# Shaping an antibody against Spt4

The target, transcription elongation factor Spt4: MKQVYRACKKCKRITTEKNCAFHPEEKTTPDWLGFVIVAEPANSTIAAKAGIKEKGVYAIKVRQ

The starting antibody Fv: VH: QVQLQESGPGLVKPSQTLSLTCSFSGFSLSKSPVILGWIRQPSGKGLEWLAHIDFLDKKEYNPSLKSRLTISKDTSKNQVSLKITSVTAADTAVYFCARFNFKSLSIVSWGQGTLVTVSS VL: DIQMTQSTSSLSASVGDRVTITCRASQSIGNDLNWYQQKPGKAVKLLIYWASKLHSGVPSRFSGSGSGTDYTLTISSLQQEDFATYFCQQSYDYPLTFGQGTKLEIK

Backbone model:
Amino acid sequence: MKQVYRACKKCKRITTEKNCAFHPEEKTTPDWLGFVIVAEPANSTIAAKAGIKEKGVYAIKVRQ
Amino acid sequence: QVQLQESGPGLVKPSQTLSLTCSFSGFSLSKSPVILGWIRQPSGKGLEWLAHIDFLDKKEYNPSLKSRLTISKDTSKNQVSLKITSVTAADTAVYFCARFNFKSLSIVSWGQGTLVTVSS
Amino acid sequence: DIQMTQSTSSLSASVGDRVTITCRASQSIGNDLNWYQQKPGKAVKLLIYWASKLHSGVPSRFSGSGSGTDYTLTISSLQQEDFATYFCQQSYDYPLTFGQGTKLEIK
């Protein structure tokens, strides 16, 4: 089965899973746009503006 | 300009392990959410997808070769590698490095290809 | 595995001709169909993705159509640089698979 990249509706983390690993109660959605890779959140202007404190790959926009 | 360059051994003896490396320019694996993989083409024959690895480090392998394949990524070196164990003459082919679009899984960039011959 | 069949292995045509190359899937693959051009000594190029979407930088004389199991690549007015081998590829399910190719030759 082809992989579907999804985003957490709460934290925007990108995953292939139906639920967010960081927010197990939250569903993920394939309805997202754009992404940013945060390798060092402490040194990332984008991570600071978005309140991202963890390394990972995040969607820019997620449709709620 | 995105460029992919394969590096391989040229000649490998049967039963040995074939190792391939692909080096990338025009983008950074540490900053770009790409899917990278390998395609091969035996002489005068069709194309066969072998494996790819995504930006979440999730790996997919062609099930017909899965037990013999290992794909890996080195983001600090901007490289992706493939190993094929226990090679036979059937593994003689041109091997292409590939960059995939993550939604369409179309191959948006191909390397030039490197010939690997398996011969005694 | 999903088999992709290009029933014509070789096709002869002249500059200016309208050329159609076909590809058939062994099961429905929706729009998950891509087309590539291969020339000796050159990197393989993506032409069409999602059955009908033209890849950036590809001339508008190339178009794709089809859905389900039957797909076509069309070159509306053949140019000298279009003589090459053309492959379809499905991206609906793993393993990703290619058609055998159609070699387009000068008549």
């Amino acid at each position: 089965m082809k992989q579907v990249y999804r985003a957490c509706k709460k934290c925007k983390r990108i995953t292939t899973e139906k639920n967010c690993a960081f927010h197990p109660e939250e569903k993920t959605t394939p309805d997202w746009l754009g992404f940013v890779i945060v390798a060092e959140p402490a040194n990332s202007t984008i991570a600071a503006k978005a309140g991202i404190k963890e390394k990972g790959v995040y969607a820019i926009k997620v449709r709620q | 300009q995105v460029q992919l360059q394969e590096s391989g051994p040229g000649l490998v003896k049967p039963s040995q392990t074939l190792s391939l490396t692909c080096s990338f320019s025009g983008f950074s694996l540490s900053k770009s959410p790409v899917i990278l993989g390998w395609i091969r083409q035996p002489s005068g024959k069709g194309l066969e997808w072998l494996a790819h690895i995504d930006f979440l480090d999730k790996k997919e392998y062609n099930p017909s070769l899965k037990s013999r394949l290992t794909i890996s990524k080195d983001t600090s070196k901007n490289q992706v590698s493939l190993k094929i164990t226990s090679v036979t003459a059937a593994d003689t082919a041109v091997y292409f490095c590939a960059r995939f679009n993550f939604k369409s899984l179309s191959i948006v960039s191909w390397g030039q290809g490197t010939l690997v011959t398996v011969s005694s | 595995d999903i088999q992709m069949t290009q029933s014509t292995s070789s096709l002869s045509a002249s500059v200016g001709d309208r050329v159609t190359i076909t590809c058939r899937a062994s099961q429905s693959i929706g729009n998950d169909l891509n087309w590539y051009q291969q020339k000796p000594g050159k990197a393989v190029k993506l032409l069409i993705y999602w059955a009908s979407k033209l890849h950036s930088g590809v001339p508008s004389r190339f178009s794709g159509s089809g859905s389900g199991t039957d797909y076509t690549l069309t070159i509306s007015s053949l140019q000298q640089e279009d003589f090459a081998t053309y492959f379809c590829q499905q991206s609906y399910d793993y393993p990703l698979t290619f058609g055998q190719g159609t070699k387009l030759e000068i008549k």

HC and LC mark the binder's heavy and light chains, each numbered sequentially; residues without these labels belong to the target. At the outset, the HC loops cover Tyr5, Trp32 and a hydrophobic strand surface that includes Ile14, Phe35 and Val57. The LC meets the N-terminal Met1 and Lys2.

All structures and outcomes here are computed predictions, and real binding may differ. Each trial starts from the baseline, the best design so far.

## The strand surface and Tyr5

Problem 1. Could HC serine 32 to threonine, proline 33 to isoleucine and phenylalanine 100 to histidine give the binder a tighter hold?

Solution. No, the predicted hold stays similar, and the baseline stands. HC Ile33 keeps proline's Phe35 contact and adds Val57, while HC Thr32 only grazes the surface. Neither side chain at HC 100 makes lasting contact.

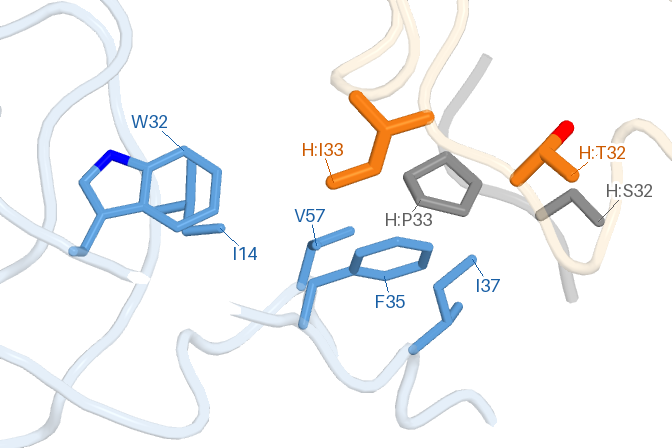
HC proline 33 to isoleucine and serine 32 to threonine, old side chains gray and new orange, with target Phe35, Ile37 and Val57 in blue. The close-ups each come from a single predicted structure, whose polar contacts are dashed; the discussion ignores those that don't recur across predictions.

Problem 2. Do HC phenylalanine 102 to tyrosine and leucine 105 to histidine do anything to binding?

Solution. Yes, they strengthen predicted binding, and both enter the baseline. HC Tyr102 preserves the aromatic packing against Tyr5 and Trp32. HC His105 retains the Lys2 contact and adds a hydrogen bond to the Gln3 backbone, impossible for leucine's side chain. That may help, though neither substitution is tested alone.

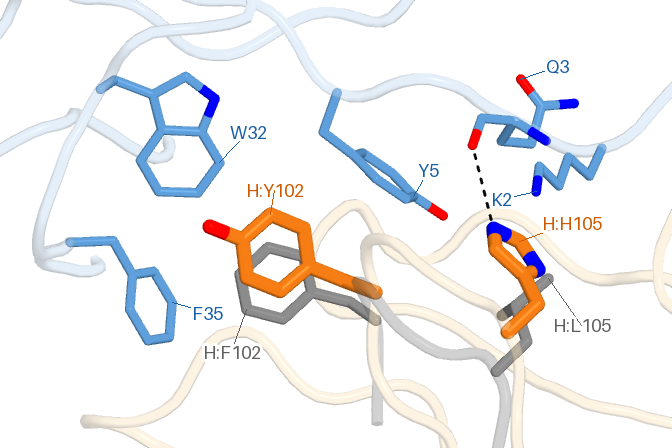
HC phenylalanine 102 to tyrosine and leucine 105 to histidine, with Lys2, Gln3, Tyr5 and Trp32.

Problem 3. In which direction do HC lysine 31 to tryptophan and aspartate 54 to tyrosine push binding?

Solution. Downward, in the model. HC Trp31 remains peripheral. HC Tyr54 lies against Val4 and Tyr5 but loses aspartate's hydrogen bond to Tyr5. The binder shifts, perhaps to accommodate the ring, and HC Phe55 leaves Ile14 and Val57.

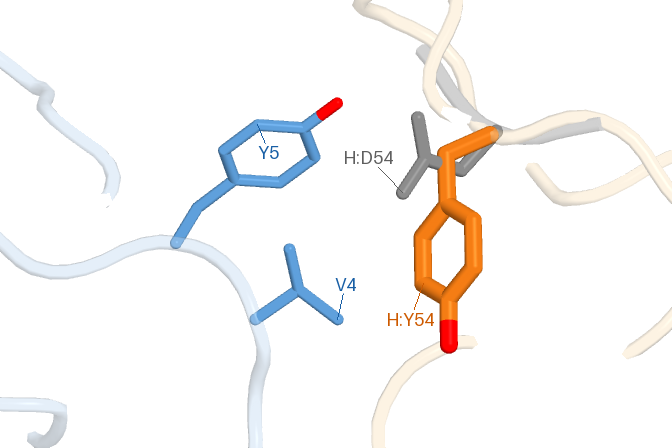
HC aspartate 54 to tyrosine near Val4 and Tyr5, the old binder overlaid on the new pose.

Problem 4. What happens with HC serine 32 to threonine and LC leucine 96 to phenylalanine?

Solution. Predicted binding improves, and both are kept. LC Phe96 rests against Lys2, where leucine had no stable contact. HC Thr32 merely brushes Ile37, but neighbouring HC Pro33 gains Ile37 and Val57. The added packing plausibly outweighs HC His105 letting go of Gln3.

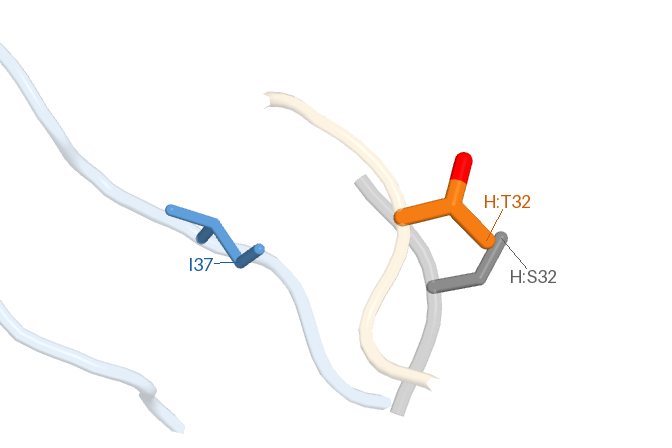
HC serine 32 to threonine near Ile37, the old binder overlaid on the new pose.

## Around Val57 and the N-terminus

Problem 5. Could HC phenylalanine 55 to leucine and LC tyrosine 94 to phenylalanine tighten the hold?

Solution. No, a far looser hold is predicted. In the baseline, HC Phe55 covers Tyr5, Phe35 and Val57, while LC Tyr94 hydrogen-bonds to the Gln3 backbone. The variant cannot be placed reliably, so contacts cannot tell us whether the missing ring or the missing hydroxyl matters more.

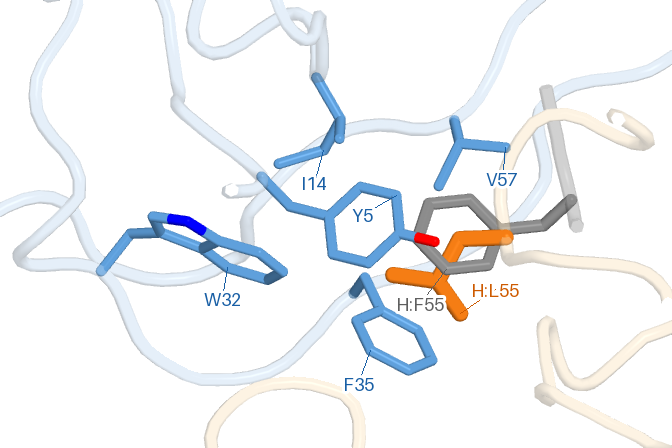
HC phenylalanine 55 to leucine, with Tyr5, Phe35 and Val57.

Problem 6. Do HC phenylalanine 55 to methionine and LC tyrosine 92 to glutamate affect binding at all?

Solution. Not really; the prediction is neutral, and neither is kept. HC Met55 reaches the same residues as phenylalanine, suggesting that a long, flexible hydrophobe can stand in for the ring. LC Glu92 trades packing against Met1 for a backbone hydrogen bond with Lys2.

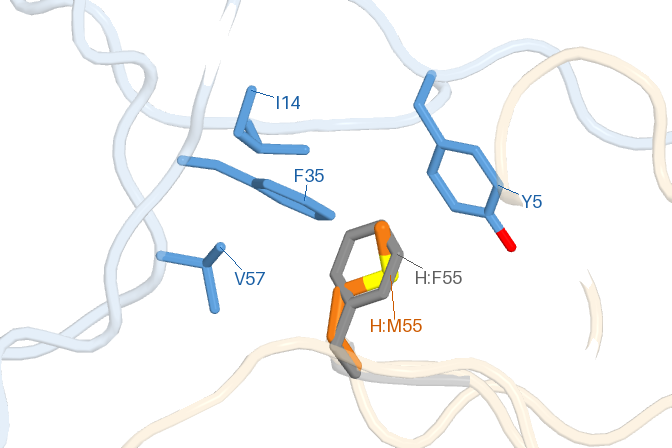
HC phenylalanine 55 to methionine, with Tyr5, Phe35 and Val57.

Problem 7. Which way do HC lysine 31 to leucine, proline 33 to leucine and phenylalanine 100 to glycine push binding?

Solution. Upward, by prediction, and all three join the baseline. HC Leu33 keeps proline's contacts with Phe35, Ile37 and Val57, though not Val36. HC 31 stays marginal and HC 100 still lacks lasting contact. The benefit may be indirect, since HC Phe55 exchanges Phe35 for Ile14 and HC His105 recovers Gln3.

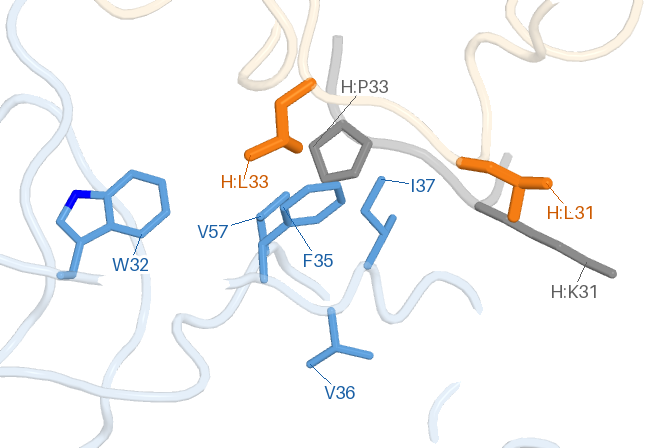
HC proline 33 to leucine and lysine 31 to leucine, with Phe35, Ile37 and Val57.

Problem 8. What happens if we go with HC leucine 31 to isoleucine and LC aspartate 32 to glutamate?

Solution. Modelled binding gets weaker. HC Ile31 skims the surface as leucine did. LC Glu32 keeps the Lys2 salt bridge but loses the accompanying packing, and LC Asp93 no longer nestles against Met1. The longer acid may fit the N-terminus less snugly.

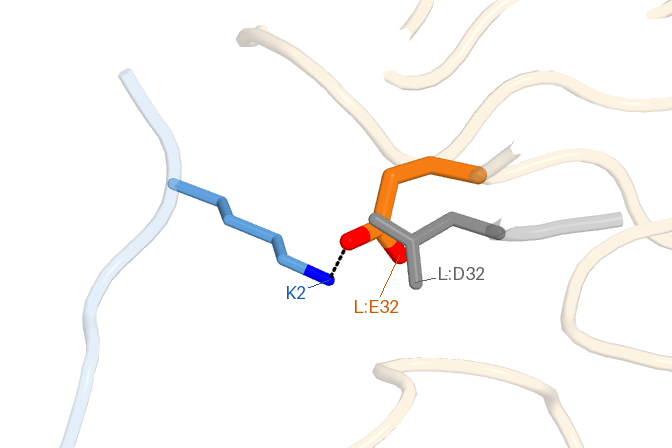
LC aspartate 32 to glutamate, beside Lys2.

## The aromatic patch and its borders

Problem 9. Could HC phenylalanine 55 to histidine and tyrosine 102 to lysine give a tighter hold?

Solution. No, the expected hold is far looser. The original rings both meet Tyr5 and together cover Ile14, Val57 and Trp32. Polar replacements probably suit this greasy surface poorly, but no dependable structure emerges to confirm it.

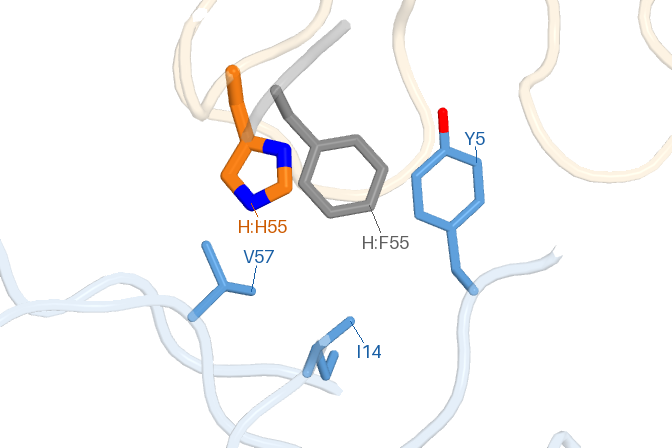
HC phenylalanine 55 to histidine, overlaid on the baseline pose near Tyr5, Ile14 and Val57.

Problem 10. Do HC threonine 32 to alanine, leucine 56 to methionine and tyrosine 102 to methionine change binding?

Solution. Yes, they weaken it in the model. HC Met56 adds Thr16, and HC Met102 adds Ile14 and Phe35. However, HC Ala32 loses threonine's light touch, and HC Leu33 comes away from Phe35, Ile37 and Val57. The new contacts apparently cannot repay that loss.

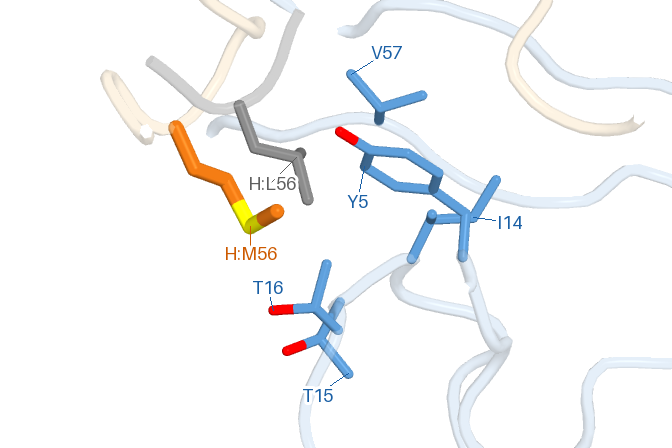
HC leucine 56 to methionine, with Tyr5, Thr15 and Thr16.

Problem 11. In which direction do HC leucine 33 to tryptophan and aspartate 54 to leucine push binding?

Solution. Steeply downward, the model predicts, with no trustworthy arrangement of the complex. Tryptophan may be too bulky for leucine's place on the strands, and HC Leu54 cannot reproduce aspartate's side-chain hydrogen bonding to Tyr5. Either could be responsible.

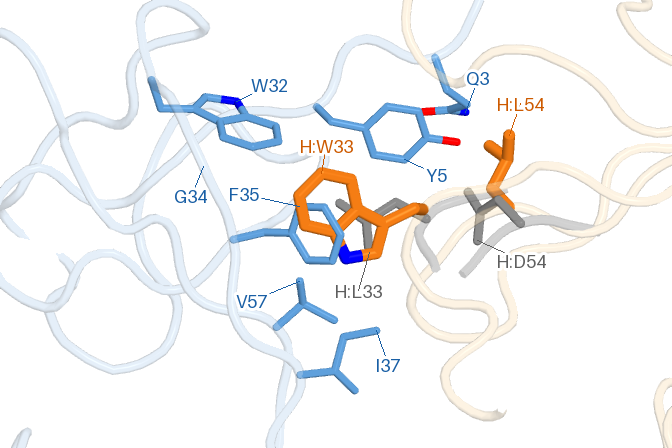
HC leucine 33 to tryptophan and aspartate 54 to leucine, overlaid on the baseline pose near Tyr5, Phe35 and Val57.

Problem 12. What happens with HC leucine 33 to isoleucine and LC aspartate 32 to glutamate?

Solution. Predicted binding gets much weaker. HC Ile33 keeps Phe35 but swaps Ile37 and Val57 for Trp32, while LC Glu32 again retains only its salt bridge. The steeper fall than in trial 8 points toward isoleucine, although trial 1 tolerates it in place of proline, so its surroundings probably matter.

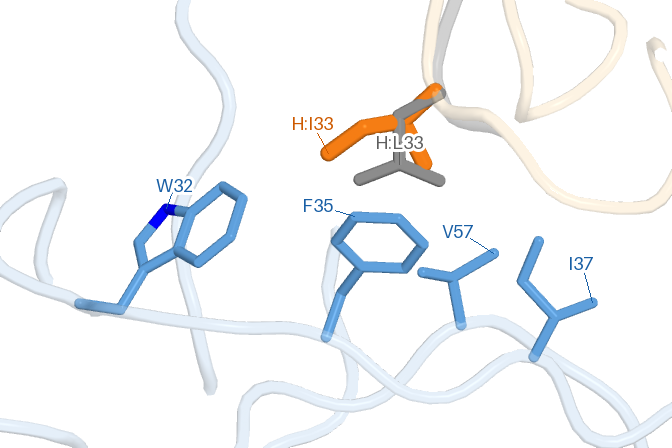
HC leucine 33 to isoleucine, with Trp32, Phe35, Ile37 and Val57.

Problem 13. Could HC threonine 32 to valine and LC phenylalanine 96 to aspartate tighten the hold?

Solution. No, the computed hold stays similar, leaving the baseline unchanged. HC Val32 remains at the fringe. LC Asp96 replaces packing against Lys2 with a salt bridge, a gain perhaps offset as HC Glu60 and HC His105 lose their hydrogen bonds to Gln3.

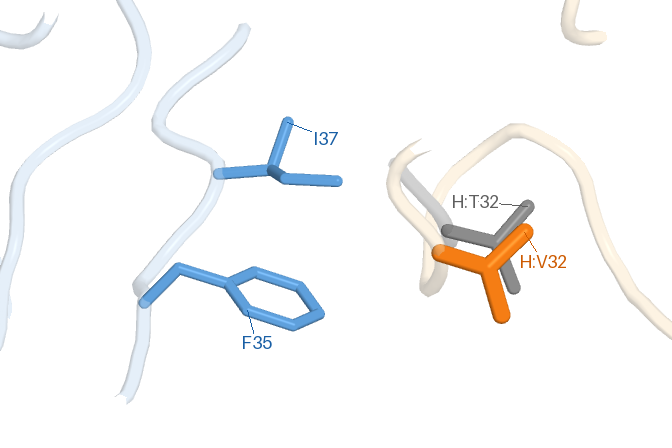
HC threonine 32 to valine, with Phe35 and Ile37.

Problem 14. Do HC aspartate 54 to phenylalanine, HC lysine 58 to asparagine and LC tyrosine 92 to asparagine do anything to binding?

Solution. Yes, they greatly weaken predicted binding. HC Phe54 touches Tyr5 without aspartate's hydrogen bond, and HC Phe55 stops packing against Tyr5 and Ile14, recalling the disruption in trial 3. LC Asn92 scarcely reaches Met1 and Lys2, which tyrosine held. A new hydrogen bond from HC Asn58 to Thr16 seems insufficient compensation.

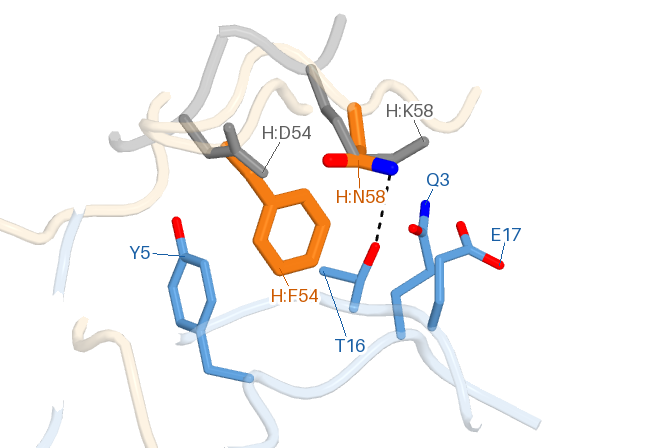
HC aspartate 54 to phenylalanine and lysine 58 to asparagine, with Gln3, Tyr5 and Thr16.

Problem 15. Which way do HC tyrosine 102 to valine and LC serine 91 to asparagine push binding?

Solution. Downward, according to the model. HC Val102 keeps Tyr5 but loses Trp32, presumably being too short to span both. LC Asn91 gains a backbone hydrogen bond to Lys2, while LC Asp32 loses its packing there.

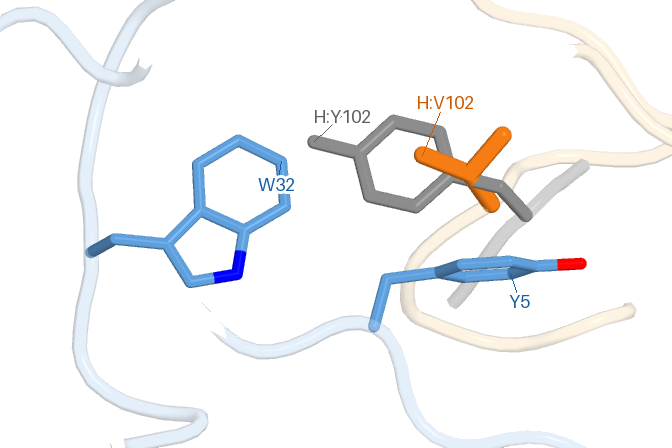
HC tyrosine 102 to valine, with Tyr5 and Trp32.

## The whole interface

The best design carries the substitutions of trials 2, 4 and 7: VH: QVQLQESGPGLVKPSQTLSLTCSFSGFSLSLTLVILGWIRQPSGKGLEWLAHIDFLDKKEYNPSLKSRLTISKDTSKNQVSLKITSVTAADTAVYFCARGNYKSHSIVSWGQGTLVTVSS VL: DIQMTQSTSSLSASVGDRVTITCRASQSIGNDLNWYQQKPGKAVKLLIYWASKLHSGVPSRFSGSGSGTDYTLTISSLQQEDFATYFCQQSYDYPFTFGQGTKLEIK

It is predicted to bind far better than the start, with moderate confidence in its interface.

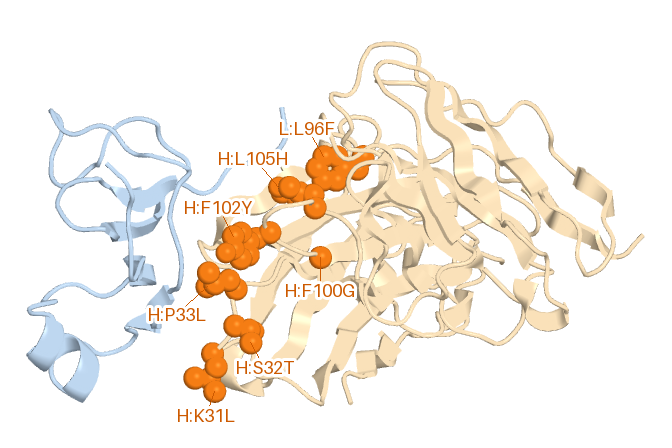
The final complex, target pale blue and binder pale orange, with side chains that differ from the start as orange spheres.

Because substitutions come in groups, individual preferences are inferences. On the hydrophobic surface, the predictions favor leucine at HC 33 against Phe35, Ile37 and Val57, phenylalanine or perhaps methionine at HC 55, and an aromatic ring at HC 102 spanning Tyr5 and Trp32. Small, polar HC Asp54 supplies the hydrogen bond to Tyr5.

At the N-terminus, they favor LC Asp32 and LC Phe96 around Lys2, with aspartate also tolerated at LC 96. HC His105 and LC Tyr94 combine packing with hydrogen bonds to the Gln3 backbone.

They argue against large or hydrophobic replacements at HC 54, leucine or histidine at HC 55, nonaromatic residues at HC 102, glutamate at LC 32, and exchanging HC Leu33 for tryptophan or isoleucine.